The starting design is an antibody Fv modelled against a nonstructural protein from unclassified Microviridae, possibly a single domain of it.

Target sequence: MKLMVFTVYDSAVGAHLQPFFSRSMGEAIRSFQDACNDPQTNFNKHSMDYTLFLLGTFDDAGGVFDTSPPERVSSALELIIKPDSPRTPAPWDADPKIKIGQR

Starting design: VH: EVQLVESGGGLVQPGRSLRLSCTASGFTFRNNFLSWVRQAPGKGLEWVAEIFEHKKHSHTEYAESVKGRFTISRDDSKSIVYLQMNSLRTEDTALYYCTRIKYFFDEREMQPHSYFDVWGKGTTVTVSS VL: DIQMTQSPSSVSASVGDRVTITCRASQSISSYLNWYQQKPGKAPKLLIYAASNLQSGVPSRFSGSGSGTDFTLTISSLQPEDFASYFCQQSYSFPNTFGGGTKVEME

In silico complex, binder last:
């Protein structure tokens, strides 16, 4: 099976964090997004510093990497779920941009 | 409350088709992976398929036993995930669960984990002559 | 595919007993192992994710351990509601695969 290989770049340090595997692009993005939205993580606390990159694949049958130049996938800041500025959010609110009055 | 409700199961002959539906409520549908897992009578669990669609990134995966016969799809406007099952065989007889996939990124180990955190009650598919 | 072997296939136990269930992967899966509980006629329910993390709302008598190929689910003091089947599942590689299950039943 081929695993995808990712890293997270930390621009405050100027270095990539330890590479990690994921089974798919979607799972890498979704898991990174969930981490970025967890207040307990560095990815949330320092979201302007972190960017997810794709490095290539690893074939676990042959033990072979197939790498390419780092491909930018998304920054932590881009994946943080934020309400629109004119709106006061509730925690679960993912509704369209609608101004909820100051009730 | 988070709920997944399956429908569309029934009794069919081998070689025929069915489409299962799973209606989601109580969470933001478009930001979640959905999956199908089946359980044959008196047997264990078998993962069938999963789907992810988010902006320009899309992903579907299938168990080898169903590749080319089953198609997973979703309609985000209706909060529904589908399983189109073609060329049904007797070994496809099972209770089909719709599940939500949740993620945990272990930041210290740099490990993205996934698991099935919400399950529907299932819909029964019986394939027999 | 990664094969998951559970043992025992069944265990008879009494309320208050310590119950230990094992799961073995056919290759290393690091800590990509989840545990589910399934009662008769019900859907599975997540107990443990990433080998040892307790899902919210799951009693602390449940615990998971292990890494690599060998994993353990422990119920420290069995309660009446814990009589059920238990399944492990790996999320290391596609396809996702489940163990065959362990039925915990009243002695």
């Amino acid at each position: 099976m081929k695993l995808m290989v990712f890293t997270v770049y930390d621009s405050a340090v100027g270095a990539h964090l330890q590479p990690f595997f994921s089974r798919s692009m979607g799972e890498a993005i979704r898991s990174f997004q969930d981490a970025c939205n967890d207040p307990q993580t560095n990815f949330n606390k320092h979201s302007m510093d972190y960017t997810l990159f794709l490095l290539g694949t690893f074939d676990d049958a042959g033990g072979v990497f197939d790498t390419s130049p780092p491909e930018r996938v998304s920054s932590a800041l881009e994946l943080i779920i934020k309400p629109d500025s004119p709106r006061t959010p509730a925690p679960w609110d993912a509704d369209p941009k609608i101004k909820i009055g100051q009730r | 409350e988070v709920q997944l409700v399956e429908s569309g199961g029934g009794l069919v002959q081998p070689g025929r088709s069915l489409r299962l539906s799973c209606t989601a409520s109580g969470f933001t549908f478009r930001n979640n992976f959905l999956s199908w897992v089946r359980q044959a009578p008196g047997k264990g669990l078998e993962w069938v398929a999963e789907i992810f669609e988010h902006k320009k990134h899309s992903h579907t995966e299938y168990a080898e036993s169903v590749k080319g016969r089953f198609t997973i799809s979703r309609d985000d406007s209706k909060s529904i995930v589908y399983l189109q099952m073609n060329s049904l065989r007797t070994e496809d007889t099972a209770l089909y669960y719709c599940t939500r996939i949740k993620y945990f990124f272990d930041e210290r180990e740099m490990q993205p984990h996934s698991y099935f955190d919400v399950w529907g009650k299932g819909t029964t598919v019986t394939v027999s002559s | 595919d990664i094969q998951m072997t559970q043992s025992p296939s069944s265990v008879s136990a009494s309320v208050g007993d310590r119950v230990t269930i094992t799961c073995r992967a056919s290759q290393s899966i690091s800590s990509y192992l989840n545990w589910y509980q399934q009662k008769p006629g019900k859907a599975p329910k997540l107990l443990i994710y990433a080998a040892s993390n307790l899902q919210s709302g799951v009693p602390s008598r449940f615990s998971g351990s292990g890494s690599g190929t060998d994993f353990t689910l422990t119920i420290s003091s069995l309660q009446p509601e814990d009589f059920a089947s238990y399944f492990c599942q790996q999320s290391y590689s596609f396809p996702n695969t489940f163990g065959g299950g362990t039925k915990v039943e009243m002695e």

Numbering is sequential along each chain. Binder residues are marked HC (heavy chain) or LC (light chain), and unmarked residues are the target's. All three HC loops meet the target helix around E27 and R30. CDR-H3 also covers F20 and F43, while CDR-L3 gathers around R23. The structures are computer models and the binding effects are predicted from them, with nothing measured.

## Mutant 1: HC E50->W

HC E50, in CDR-H2, lies near the like-charged E27. Carrying HC E50->W, the binder is predicted to bind less well than the start, which remains the running best. No reliable pose emerges, so the cause is unclear, though tryptophan may be too bulky.

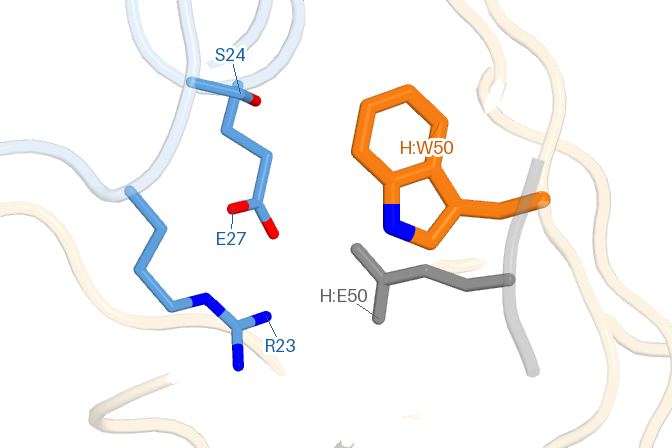
HC E50->W near R23, S24 and E27, with the old side chain gray, the new one orange and target residues blue. The close-ups each come from a single predicted structure, whose polar contacts are dashed; some don't hold up in repeat predictions, and the text doesn't count them.

## Mutant 2: HC M110->Y

HC M110, in CDR-H3, rests against L17 and F20. The predicted verdict on tyrosine is detrimental. The model cannot place this mutant with confidence, but flexible methionine may fit the hydrophobic patch better than a rigid ring.

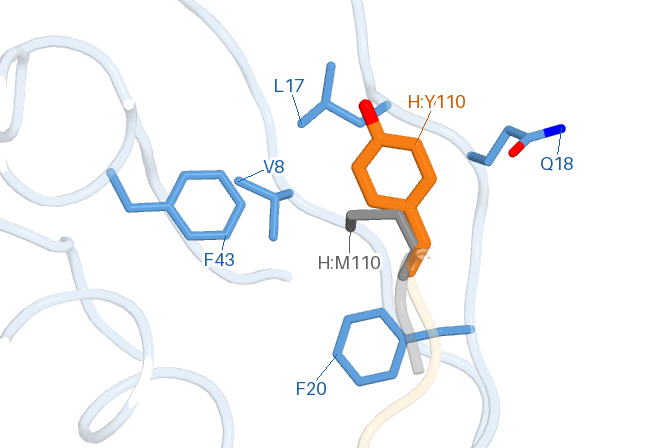
HC M110->Y near L17, F20 and F43.

## Mutant 3: HC E50->Y

Tyrosine now replaces the glutamate beside E27. Under this change, predicted binding is far worse, and the pose is again uncertain. Both aromatics remove a repulsion and still lose, which suggests there is little room for a ring.

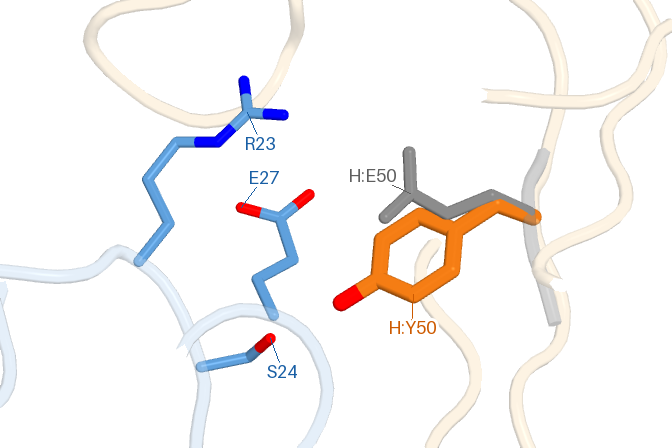
HC E50->Y laid onto the earlier design's pose, near R23, S24 and E27.

## Mutant 4: LC F94->Y

LC F94, in CDR-L3, lies against R23. With tyrosine here, the binder improves in predicted binding and becomes the running best. The ring keeps its contact and the added hydroxyl hydrogen-bonds to E27, a plausible source of the gain, although that bond does not persist in later models.

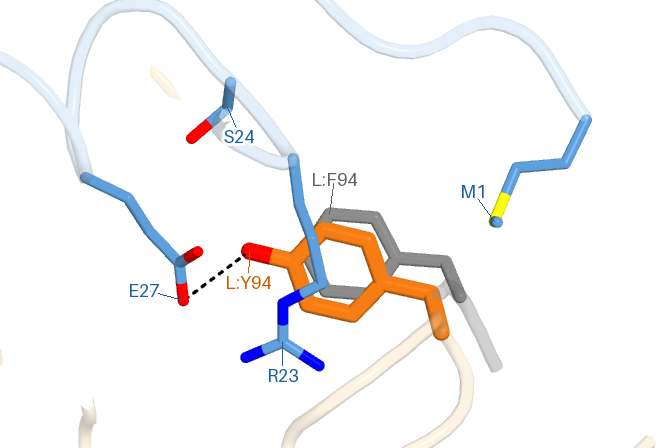
LC F94->Y near R23, S24 and E27.

## Mutant 5: HC H57->Y

HC H57, in CDR-H2, touches M25 and I29. The computed verdict on tyrosine is beneficial, and the change is carried forward. It retains both contacts, reaches V73 and hydrogen-bonds to E71. The longer side chain probably helps by spanning from the helix to the neighbouring strand.

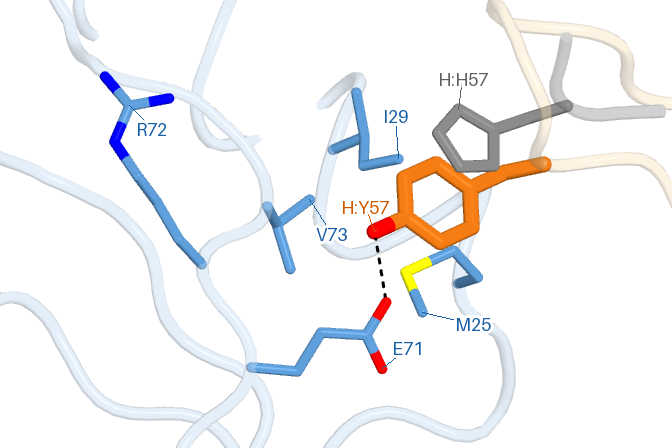
HC H57->Y near M25, I29, E71 and V73, with the old binder laid onto the new pose.

## Mutant 6: HC R30->S

HC R30, in CDR-H1, only grazes the target's W92. Under this change, predicted binding is essentially unaffected, so the running best stands. Serine merely brushes the target's R30, and neither side chain seems to contribute much.

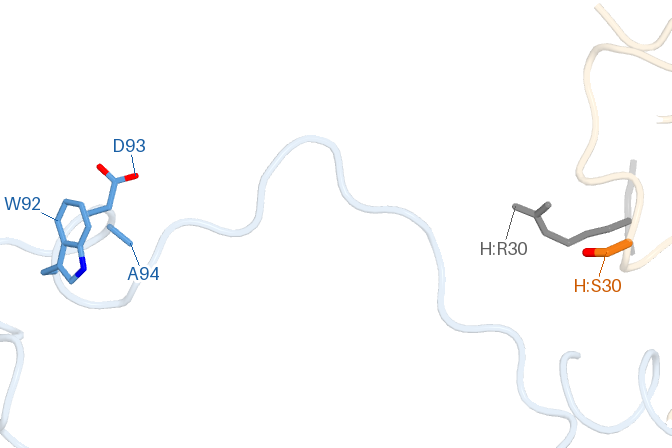
HC R30->S near W92, D93 and A94.

## Mutant 7: HC E107->R

HC E107, in CDR-H3, sits against T41. Carrying arginine, the binder is predicted to be greatly impaired relative to the running best. Arginine touches T41 and F43, but HC F105 loses its own contact with F43. That loss, or a positive charge beside an aromatic patch, may explain the drop.

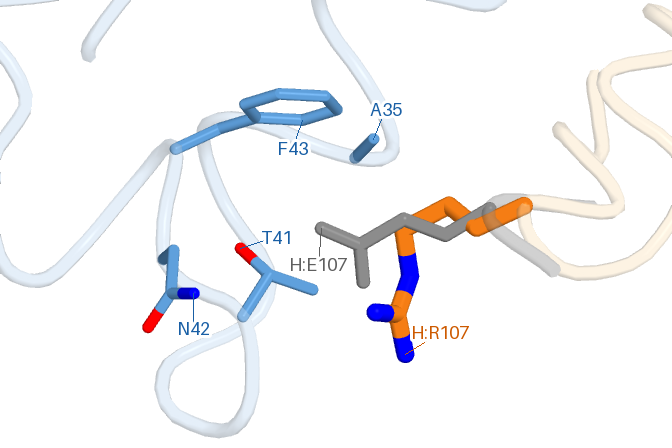
HC E107->R near T41, N42 and F43.

## Mutant 8: LC Q27->Y

LC Q27, in CDR-L1, has no stable contact with the target. Tyrosine is predicted to be inconsequential and is not kept. It meets M1 and hydrogen-bonds to D60, and the pose shifts, adding a salt bridge from HC K55 to E78 among other contacts. The contacts do not explain why no gain follows.

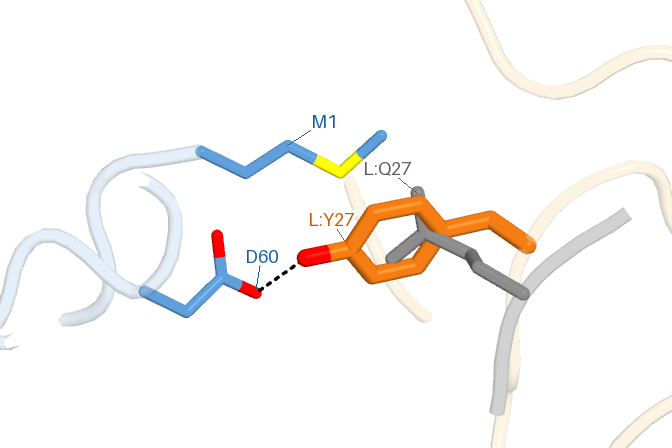
LC Q27->Y near M1 and D60.

## Mutant 9: HC P112->K

HC P112, in CDR-H3, nestles among F20, F21, S22 and E27. With lysine, modelled binding is far worse. Lysine forms a salt bridge with E27 but gives up both phenylalanines and approaches the positive R23. The pose shifts, and the links from HC K56 and HC Y57 to E71 and from HC S114 to R23 disappear. One new ion pair apparently cannot repay these costs.

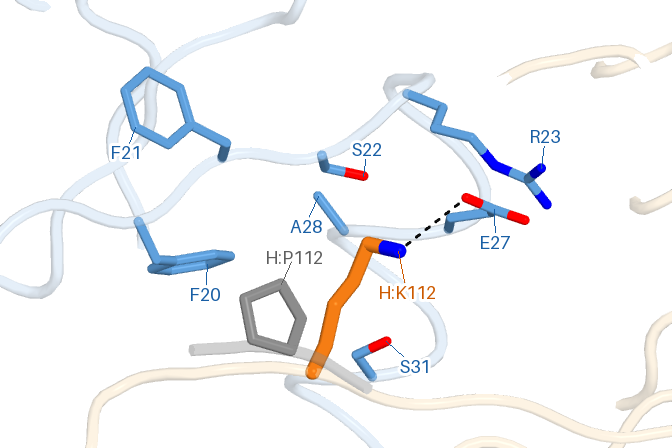
HC P112->K near F20, F21, R23 and E27.

## Mutant 10: LC Y92->F

LC Y92, in CDR-L3, leans on M1. Carrying phenylalanine, the binder is about unchanged in predicted binding, and tyrosine stays. The new ring only skims M1 and R23, suggesting that the hydroxyl and the closer packing matter little.

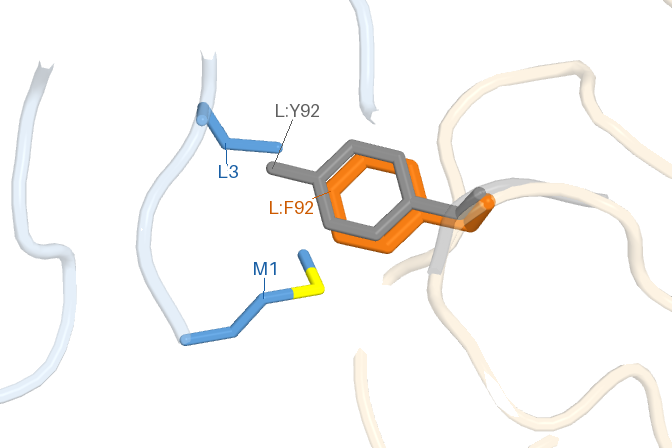
LC Y92->F near M1 and L3.

## Mutant 11: LC Y94->V

In the running best, LC Y94 covers R23 and S24. The predicted verdict on valine is strongly detrimental. Valine holds only R23, the pose moves, and CDR-H2 loses its bonds to E71. Since both phenylalanine and tyrosine are accommodated, a ring here probably helps set the binder's orientation.

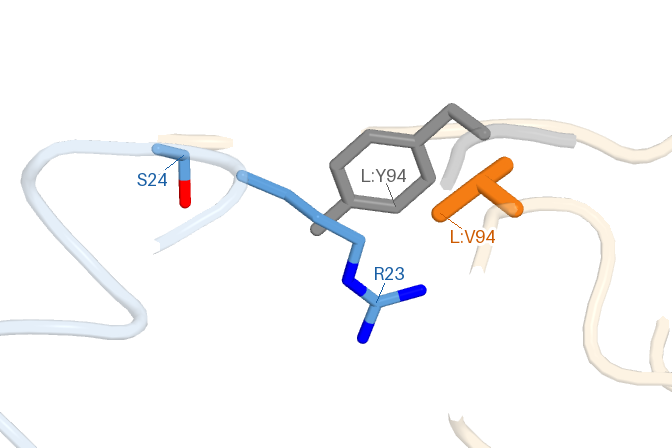
LC Y94->V near R23 and S24.

## Mutant 12: HC F33->Y and HC Y103->Q

HC F33, in CDR-H1, contacts R30, while HC Y103, in CDR-H3, lies across E27, R30 and S31. Under the two changes, predicted binding is far worse. HC Y33 touches G26 instead of R30, HC Q103 loses E27, and HC S114 no longer bonds to R23. Looser packing on the helix is a likely cause, but neither change can be blamed alone.

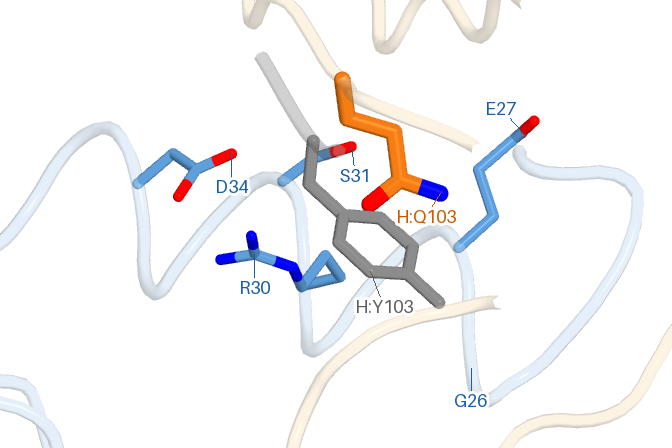
HC Y103->Q near E27, R30 and S31.

## Mutant 13: HC N31->P

HC N31, in CDR-H1, has a backbone hydrogen bond with R30. With proline, the binder is predicted to match the running best, and the change is left behind. The bond survives, presumably because it does not depend on this side chain.

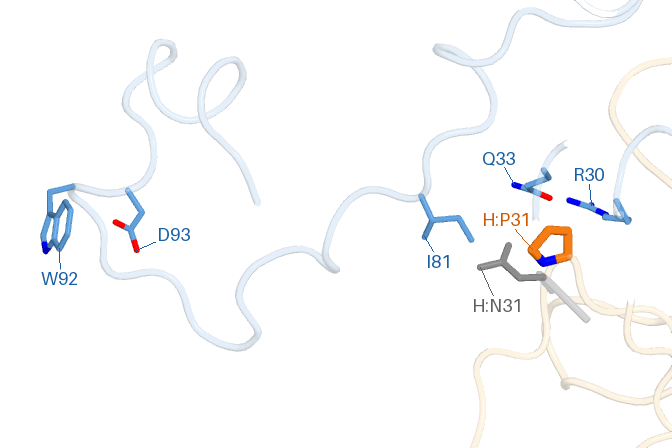
HC N31->P near R30, Q33 and I81.

## Mutant 14: HC F33->D

HC F33 lays an uncharged ring against R30. Aspartate is predicted to be beneficial and joins the running best. It still touches R30 and adds a salt bridge, while the backbone hydrogen bond to that arginine passes from HC N31 to HC E53. A well-placed opposite charge likely suits R30 better than the ring does.

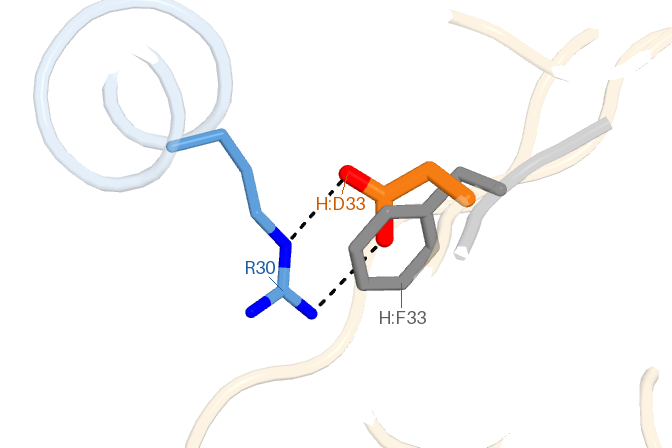
HC F33->D beside the target's R30.

## Mutant 15: HC N31->E

HC N31 now only brushes R30, Q33 and I81. Under the change to glutamate, expected binding is about the same, so asparagine stays. Glutamate does form a salt bridge with R30, but that arginine already pairs with HC D33, and a second acid may add little.

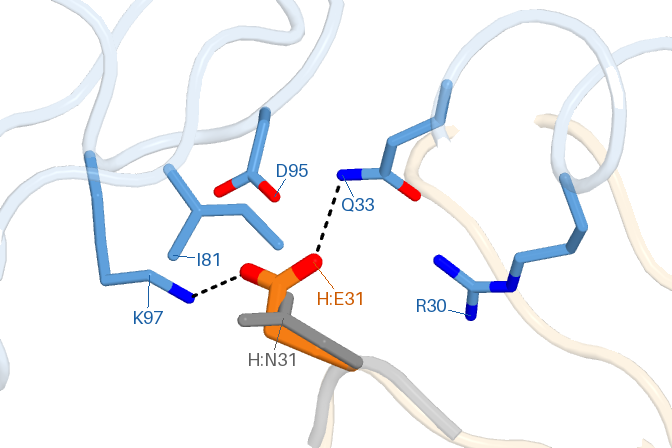
HC N31->E near R30, Q33 and I81.

## Mutant 16: HC R30->S and HC E107->L

HC R30 scarcely reaches the target's R30, and HC E107 rests on T41. Carrying both changes, the binder improves in predicted binding, and both are kept. Serine remains marginal, while leucine lies against T41 and F43. Serine alone was neutral in an earlier background, so leucine probably supplies the gain. Arginine reached the same two residues and fared badly, which points to a preference for a compact, nonpolar side chain.

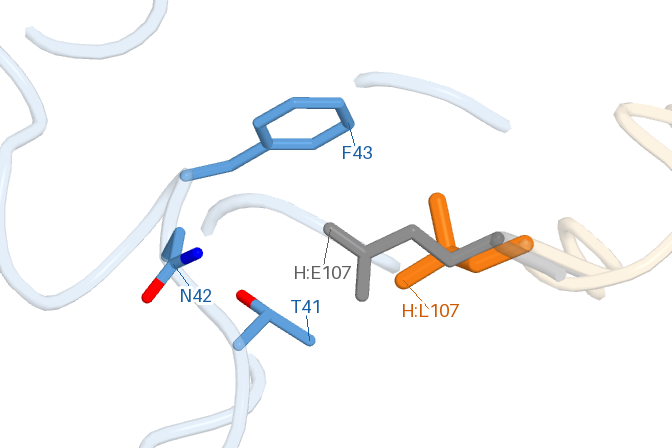
HC E107->L near T41, N42 and F43.

## Mutant 17: HC N31->E and HC P112->R

HC N31 lightly touches R30 and I81, and HC P112 sits against F20, F21, S22 and E27. The computed verdict on the pair is strongly detrimental. Glutamate bonds to R30 and Q33. Arginine pairs with E27 but abandons the phenylalanines and comes close to R23, and HC Y57 loses its bond to E71. The glutamate was neutral on its own earlier, so arginine is the likely cause, echoing lysine at this position.

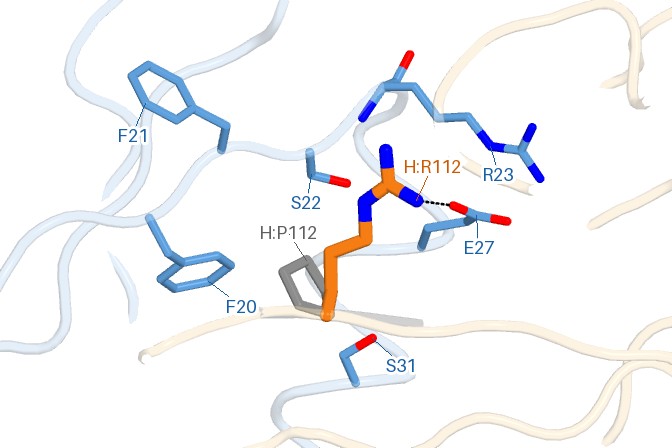
HC P112->R near F20, F21, R23 and E27.

## What the target favors

The best design overall is mutant 16, predicted to bind far better than the start, with a confidently modelled interface. It carries HC R30->S, HC F33->D, HC H57->Y, HC E107->L and LC F94->Y.

Final design: VH: EVQLVESGGGLVQPGRSLRLSCTASGFTFSNNDLSWVRQAPGKGLEWVAEIFEHKKYSHTEYAESVKGRFTISRDDSKSIVYLQMNSLRTEDTALYYCTRIKYFFDLREMQPHSYFDVWGKGTTVTVSS VL: DIQMTQSPSSVSASVGDRVTITCRASQSISSYLNWYQQKPGKAPKLLIYAASNLQSGVPSRFSGSGSGTDFTLTISSLQPEDFASYFCQQSYSYPNTFGGGTKVEME

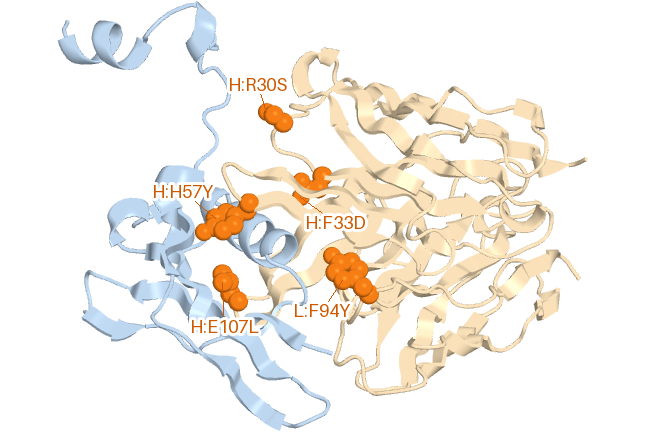
The final complex, with the target pale blue, the binder pale orange and side chains that differ from the start as orange spheres.

The predictions favor polar partners for the target's R30 and R23. R30 is best served by an acid at HC 33, supported by HC F52, HC E53 and HC H54, with HC Y103 lying along the helix. R23 takes hydrogen bonds from HC S114 and CDR-L3, and an aromatic ring at LC 94, preferably tyrosine.

Around these, the models favor fitted, largely nonpolar side chains: tyrosine at HC 57 spanning M25, I29 and V73 while bonding to E71, leucine at HC 107 against F43, and HC F105, HC M110 and HC P112 around F20.

They disfavor large aromatics at HC 50, tyrosine at HC 110, valine at LC 94, and positive charge at HC 107 or HC 112. The single changes tried at HC 30, HC 31, LC 27 and LC 92 make little predicted difference, even when they add contacts.